Biochemist: A phenylalanine sits on one of the target's helices, with a methionine a turn away. What protein is this?

Structural biologist: A HigA family addiction module antidote protein from Ignavibacteria, or possibly one domain of it. Every structure and outcome here is computed, and no affinity is measured.

Biochemist: The target sequence is: MINREYKYIPPVFYPPGETLSERLEELGISSETFAAQVNLPEEVVISVLKGDAPITPEIAEKLEKALKLPACFWLNMQKDYDEFQKKKNNQ

Our first reference, an 87-residue minibinder, is: SEIEEELEELLEALFDAIRRGKRSFTDVLEKVLDILKEYFGDDKMERFEELIEFVQEEYGAEDDRDSHKFEQLLHALLETAREAGAQ

Predicted structure:
């Protein structure tokens, strides 16, 4: 039995960094301040926010602690985006 | 399972209705939460209160937000709930 996807699949997936960027903007938190709060290099945070770097398991755990959003939520968004990009590139 | 198939068919209809302007994001989110509570039970759903509130704050009151972004967030929420339910 193949357990690969829901019958419904969103037609577009955005990098999870866009969701993170929107949340930080709502909270009034700069990338510099956020990087310090989660103990990550600012350049890593900026790369994630731009969608240039993935949310890794380490980053997802830090996001859960800082934002109270489960690490697996972030990882699922990253997985969905990666698969969307892969299908798009194979077209 | 047959319950999961019915859930996914309902979700498809709800998201289609959003795209056509027939339902608000708030209305759809409430119906999705009812489905998740029925499927996973109240105890498991407590772990998602912060995530649910986040989605509500991002999209629940706004009619002109990108529906694709809302659909993506709900898709990830559903995946996350399934994983938490397996724990």
């Amino acid at each position: 039995m193949i357990n690969r996807e829901y019958k419904y699949i969103p037609p577009v997936f955005y990098p999870p960094g866009e969701t993170l960027s929107e949340r930080l903007e709502e909270l009034g938190i700069s990338s510099e301040t956020f990087a310090a709060q989660v103990n990550l290099p600012e350049e890593v945070v900026i790369s994630v926010l731009k969608g240039d770097a993935p949310i890794t398991p380490e980053i997802a755990e830090k996001l859960e602690k800082a934002l109270k959003l489960p690490a697996c939520f972030w990882l699922n968004m990253q997985k969905d985006y990666d698969e969307f990009q892969k299908k798009k590139n194979n077209q | 399972s047959e319950i999961e198939e019915e859930l996914e068919e309902l979700l498809e209809a709800l998201f289609d209705a959003i795209r056509r302007g027939k339902r608000s994001f708030t209305d759809v989110l409430e119906k999705v939460l009812d489905i998740l509570k029925e499927y996973f039970g109240d105890d498991k759903m407590e772990r998602f209160e912060e995530l649910i509130e986040f989605v509500q704050e991002e999209y629940g009151a706004e009619d002109d937000r990108d529906s694709h972004k809302f659909e993506q967030l709900l898709h990830a929420l559903l995946e996350t709930a399934r994983e938490a339910g397996a724990q």

Take E to Y at position 50, E to V at 57, Q to M at 72 and A to N at 76. In that order, the old residues touch the target's K68, R23, F13/Y14/M77 and F73. How would this fare?

Structural biologist: Likely far worse than the reference. V57 cannot keep the salt bridge to the target's R23, and M72 loses the hydrogen bond to its Y14 backbone. Both losses plausibly contribute.

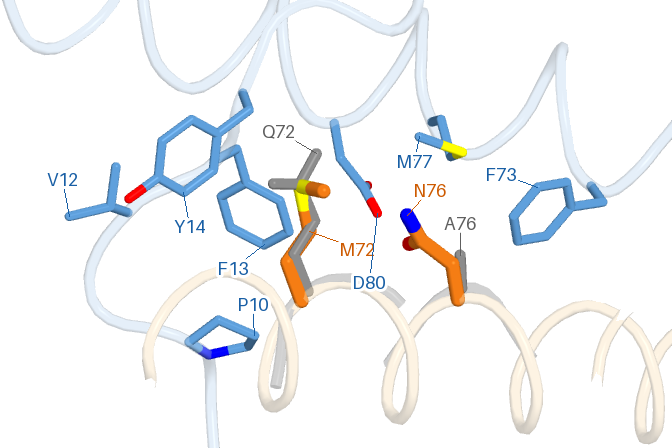
Q to M at 72 and A to N at 76 near target F13, Y14 and F73, with old side chains gray, new ones orange and target residues blue. Only one of the repeated predictions is pictured each time, with dashes for its possible hydrogen bonds; the text counts only contacts that most of the models share.

Biochemist: Next, E to K at position 50, H to A at 68, E to D at 71 and T to S at 80. These touch the target's K68, P11/V12, Y8/P10 and C72/F73/N76, respectively. Is predicted affinity reduced?

Structural biologist: Yes, it falls. S80 adds backbone hydrogen bonds, but A68 loses the target's V12 and D71 its Y8, probably through lack of reach.

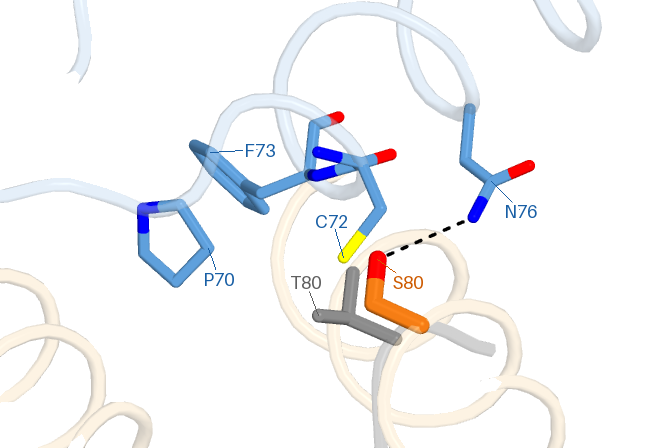
T to S at 80 beside target C72, F73 and N76.

Biochemist: Try L to V at position 51, which rests on the target's L69 and F73, and E to L at 71, hydrogen-bonded to its Y8. Is stronger binding predicted?

Structural biologist: No, it is expected to weaken greatly. The shorter V51 trades the target's L69 for P70, and leucine's side chain cannot hydrogen-bond to Y8. Either could matter.

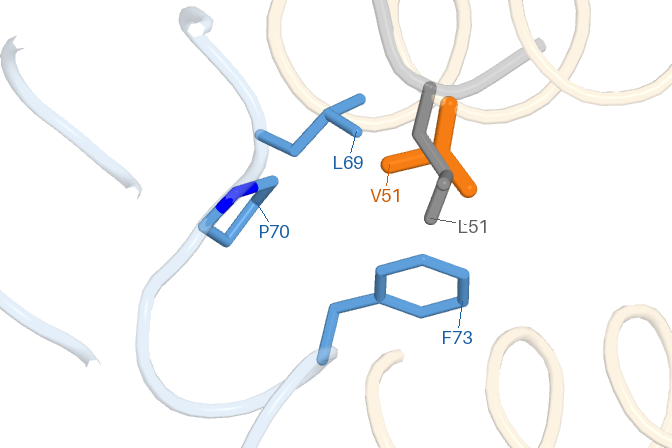
L to V at 51 beside target L69, P70 and F73.

Biochemist: How about E to M at position 57, Y to F at 59, E to Q at 71 and T to Y at 80? The originals pair with the target's R23, graze its E22, and hydrogen-bond to its Y8 and N76.

Structural biologist: Likely worse than the reference. Q71 keeps its bond, but M57 gives up the salt bridge and Y80 the bond to the target's N76, which may explain the drop.

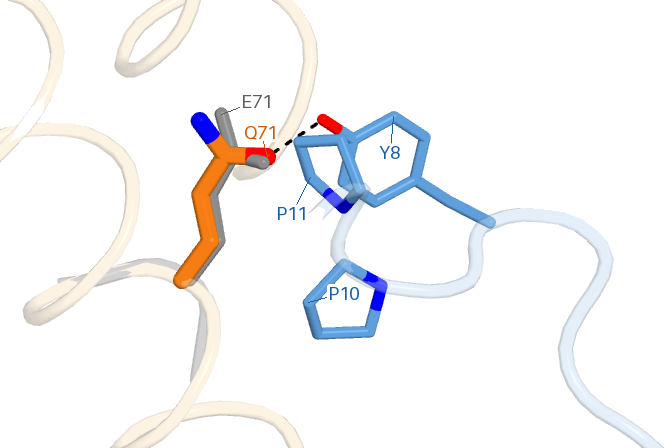
E to Q at 71 near target Y8 and P10.

Biochemist: Now E to S at position 12, R to Y at 19, F to Y at 54 and R to E at 82. E12 and R19 meet the target's Y8, F54 its T19, R23 and L69, and R82 its Y6. Does predicted affinity drop?

Structural biologist: It does. S12 and Y19 let go of the target's Y8, and Y54 loses its L69. A new salt bridge from E82 to the target's R4 apparently cannot compensate.

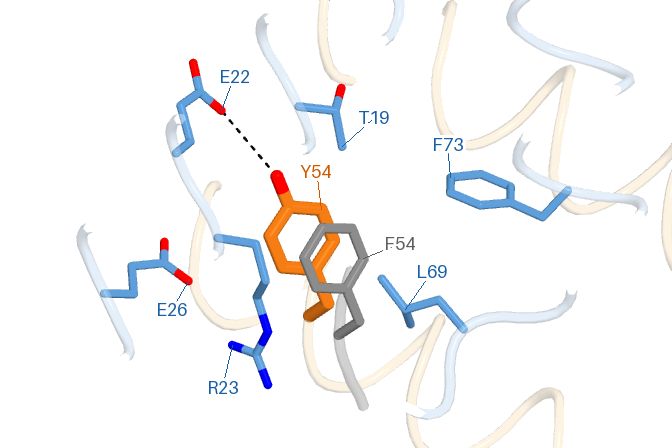
F to Y at 54 among target T19, R23 and L69.

Biochemist: Are E to L at position 8 and K to Y at 69 expected to strengthen binding? E8 touches the target's Y6 and K7, while K69 lies against its Y14 and T19 and pairs with E22.

Structural biologist: No, predicted binding is far weaker, with no reliable placement of the binder. Losing a positive charge beside the target's E22 is a plausible cause.

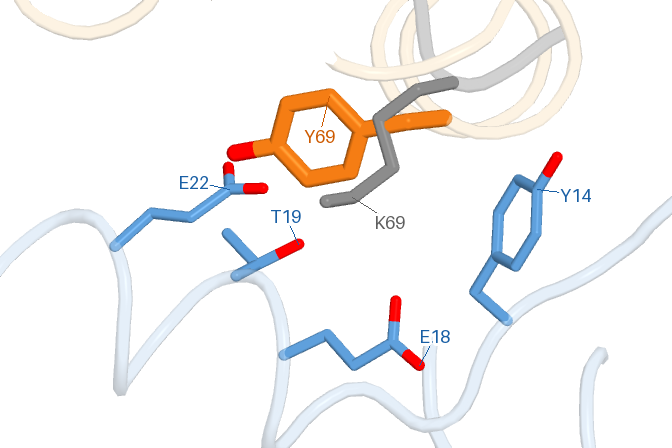
K to Y at 69, overlaid on the reference pose, near target Y14, E18 and E22.

Biochemist: How would F to Q at position 54 fare with Y to F at 59? F54 covers the target's T19, R23 and L69, whereas Y59 only brushes its E22.

Structural biologist: Likely worse than the reference. Q54 leaves that patch for the target's K68, and F59 has no lasting contact. The lost aromatic packing seems the likelier cause.

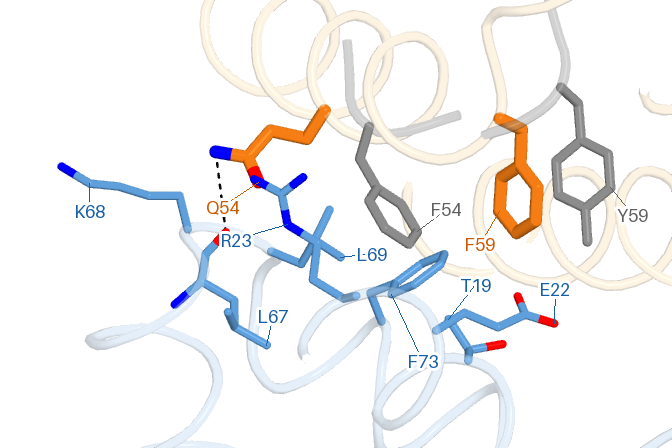
F to Q at 54 and Y to F at 59 near target R23, K68 and L69.

Biochemist: Do Q to E at position 72 and R to L at 82 lower predicted affinity? Q72 contacts the target's F13, Y14 and M77, and R82 its Y6.

Structural biologist: Yes, they lower it. E72 keeps the backbone hydrogen bond but loses the target's M77, and L82 loses its Y6. A charge may sit poorly among those nonpolar side chains.

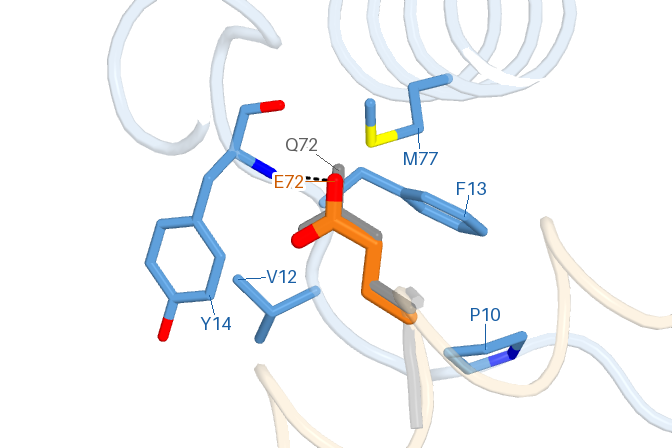
Q to E at 72 beside target F13, Y14 and M77.

Biochemist: Consider E to K at position 9, F to D at 15, F to L at 54 and K to E at 69. Their partners include the target's K7, Y8, L69 and E22, respectively. Is binding predicted to strengthen?

Structural biologist: No, it probably weakens. The binder shifts, K9, D15 and L54 lose steady contact, and E69 faces the target's E18 and E22, which presumably repel it.

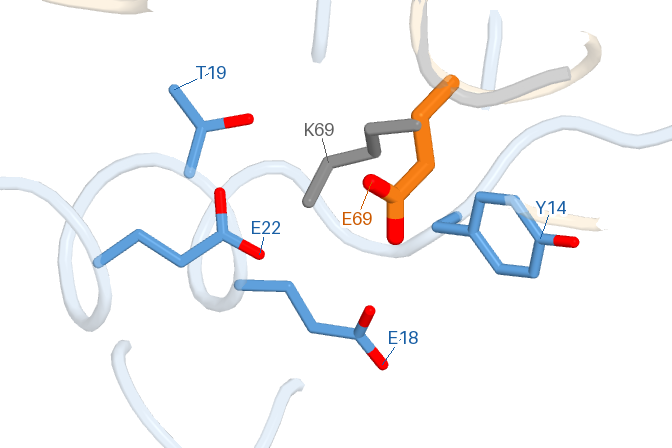
K to E at 69 near target E18 and E22.

Biochemist: What of K to D at position 69 with Q to V at 72, replacing the salt bridge partner of the target's E22 and the hydrogen bond partner of its Y14?

Structural biologist: Likely far worse than the reference, and no dependable pose emerges. Aspartate would face acidic neighbors, and valine's side chain cannot hydrogen-bond.

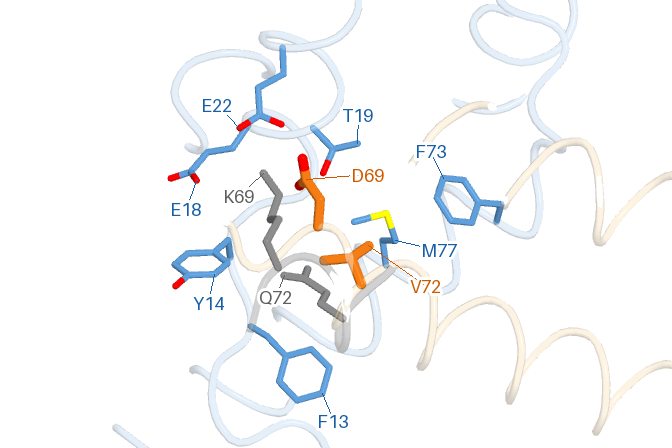
K to D at 69 and Q to V at 72, overlaid on the reference pose, near target Y14, E18 and E22.

Biochemist: Take H to L at position 68, L to V at 73, A to L at 76 and T to Y at 80. H68 touches the target's P11 and V12, and the others all touch its F73. Does predicted affinity suffer?

Structural biologist: Yes, severely, and the binder's position becomes uncertain. Reshaping so much of one helix face may spoil the fit, but no single mutation can be blamed.

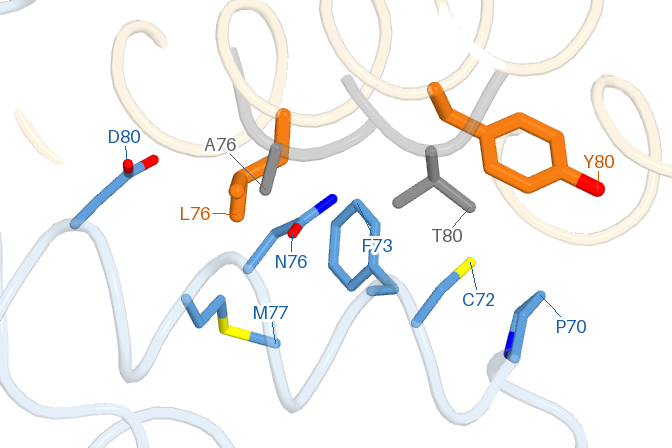
A to L at 76 and T to Y at 80 near target F73, N76 and M77.

Biochemist: Next, D to E at position 16, G to D at 41, L to I at 51 and V to L at 55. Only L51 has steady contacts, with the target's L69 and F73. Is stronger binding predicted?

Structural biologist: Yes, it is, and this becomes the reference with all four mutations. I51 keeps both partners and adds the target's P70, which binder R47 also reaches. Isoleucine may fit this hydrophobic patch better, though the other mutations could act indirectly.

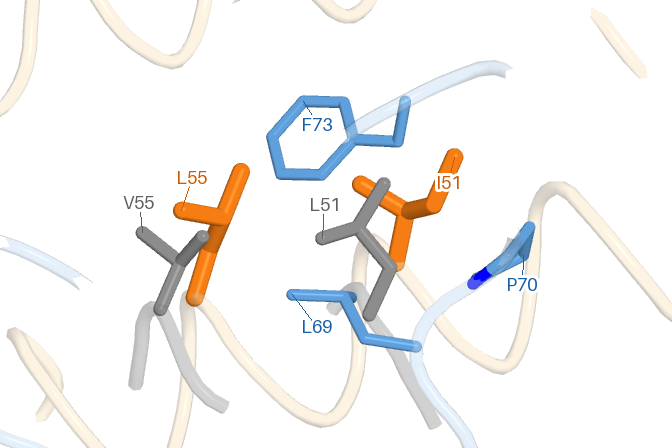
L to I at 51 and V to L at 55 near target L69, P70 and F73.

Biochemist: How would E to S at position 49 fare with E to R at 58? E49 has no steady contact, and E58 sits near the target's like-charged E22 and E26.

Structural biologist: Likely on par, so the reference stays. R58 forms salt bridges with both glutamates, while I51 loses the target's L69. Attractive charge pairs need not bring a net gain.

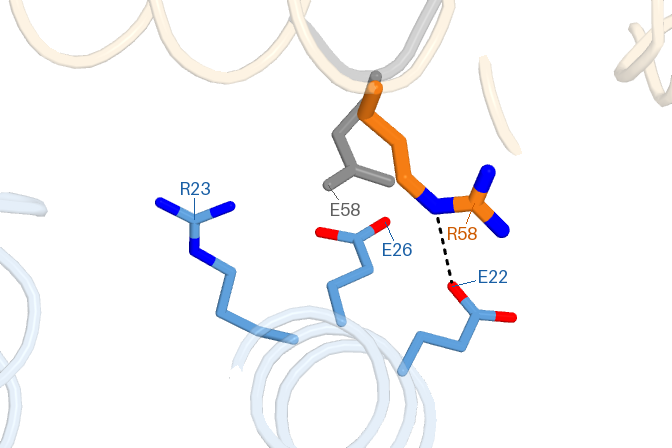
E to R at 58 near target E22 and E26.

Biochemist: Do R to E at position 20 and D to E at 42, neither in steady contact, reduce predicted affinity?

Structural biologist: No, they leave it about the same, presumably because the new residues also stay off the interface. Neither is kept.

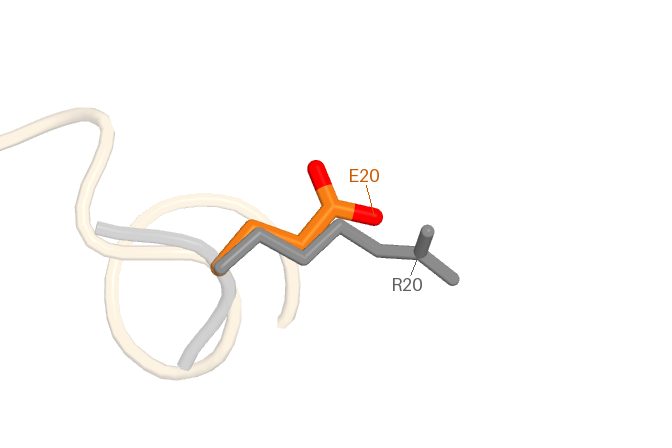
R to E at 20, with no target residue close enough to draw.

Biochemist: Try F to M at position 15, Y to H at 39, I to L at 51 and E to R at 58. F15 touches the target's Y8, Y39 nothing steadily, I51 its L69, P70 and F73, and E58 lies near its E22 and E26. Is binding expected to strengthen?

Structural biologist: No, it probably weakens. R58 forms its salt bridges again and L51 keeps the same partners, but M15 loses the target's Y8. That loss, leucine's shape or an indirect effect of H39 could be responsible.

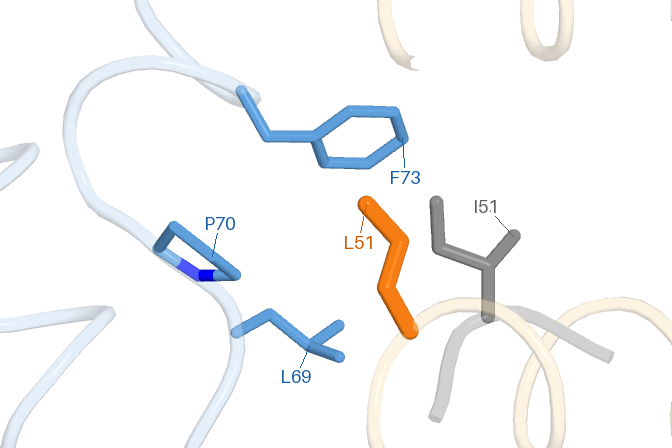
I to L at 51 beside target L69, P70 and F73.

Biochemist: How would E to R at position 50 and L to D at 73 fare? E50 now rests on the target's P70, and L73 on its F73 and M77.

Structural biologist: Likely better, and both join the reference. R50 keeps that contact and forms a salt bridge with the target's E64, perhaps thanks to arginine's reach. D73 makes only glancing contact, while binder L55 now meets the target's F73 and K69 hydrogen-bonds to its T19. Aspartate may help that rearrangement or merely be tolerated.

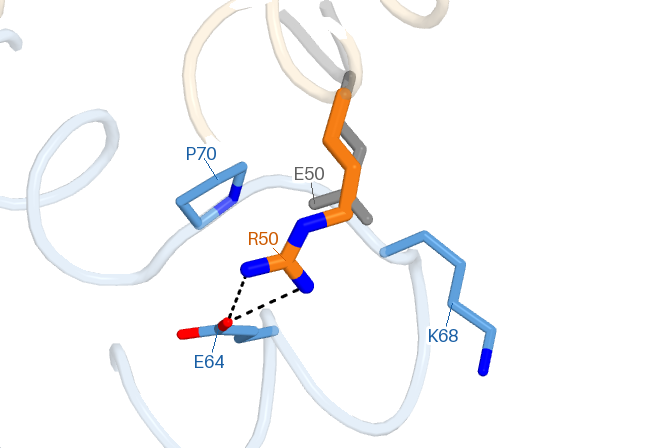
E to R at 50 near target E64, K68 and P70.

Biochemist: Now L to F at position 55, E to D at 57, R to Q at 65 and A to I at 76. L55 and A76 touch the target's F73, while E57 and R65 pair with its R23 and E22. Is predicted affinity reduced?

Structural biologist: No, it is about unchanged, so the reference stays. F55 and I76 keep the same partners. D57 and Q65 lose their salt bridges, perhaps offset by new ones from binder E79 and E83 to the target's K79.

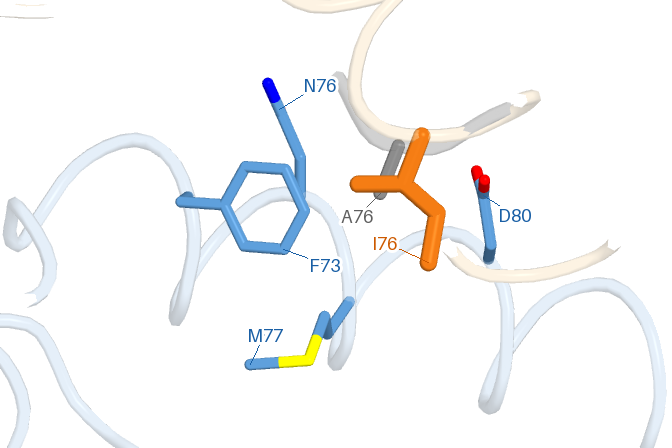
A to I at 76 beside target F73, N76 and M77.

Biochemist: Which design is best overall, and what does this target want?

Structural biologist: The current reference, carrying E16, D41, I51 and L55 from one step and R50 and D73 from another, has a confidently modelled interface and ranks above the start: SEIEEELEELLEALFEAIRRGKRSFTDVLEKVLDILKEYFDDDKMERFERIIEFLQEEYGAEDDRDSHKFEQDLHALLETAREAGAQ

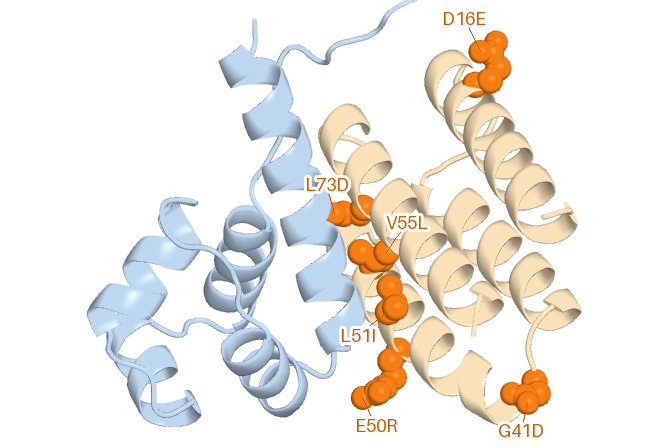
The final complex, with the target pale blue, the binder pale orange and side chains that differ from the start as orange spheres.

Since the mutations come in groups, each preference is an inference. The predictions favor hydrophobic cover for the target's L69, P70 and F73, supplied by binder I51, F54 and L55, with A76 nearby. Around that they favor a positive K69 facing the target's E22, a neutral, polar Q72 bonding to its Y14 backbone, a long, positive R50 reaching its E64, and T80 bonding to its N76.

They argue against acidic or aromatic residues at binder position 69, replacing F54 or Q72, and shortening 51 to valine. Extra salt bridges at 58 bring no predicted gain, and the binder's L73 appears dispensable.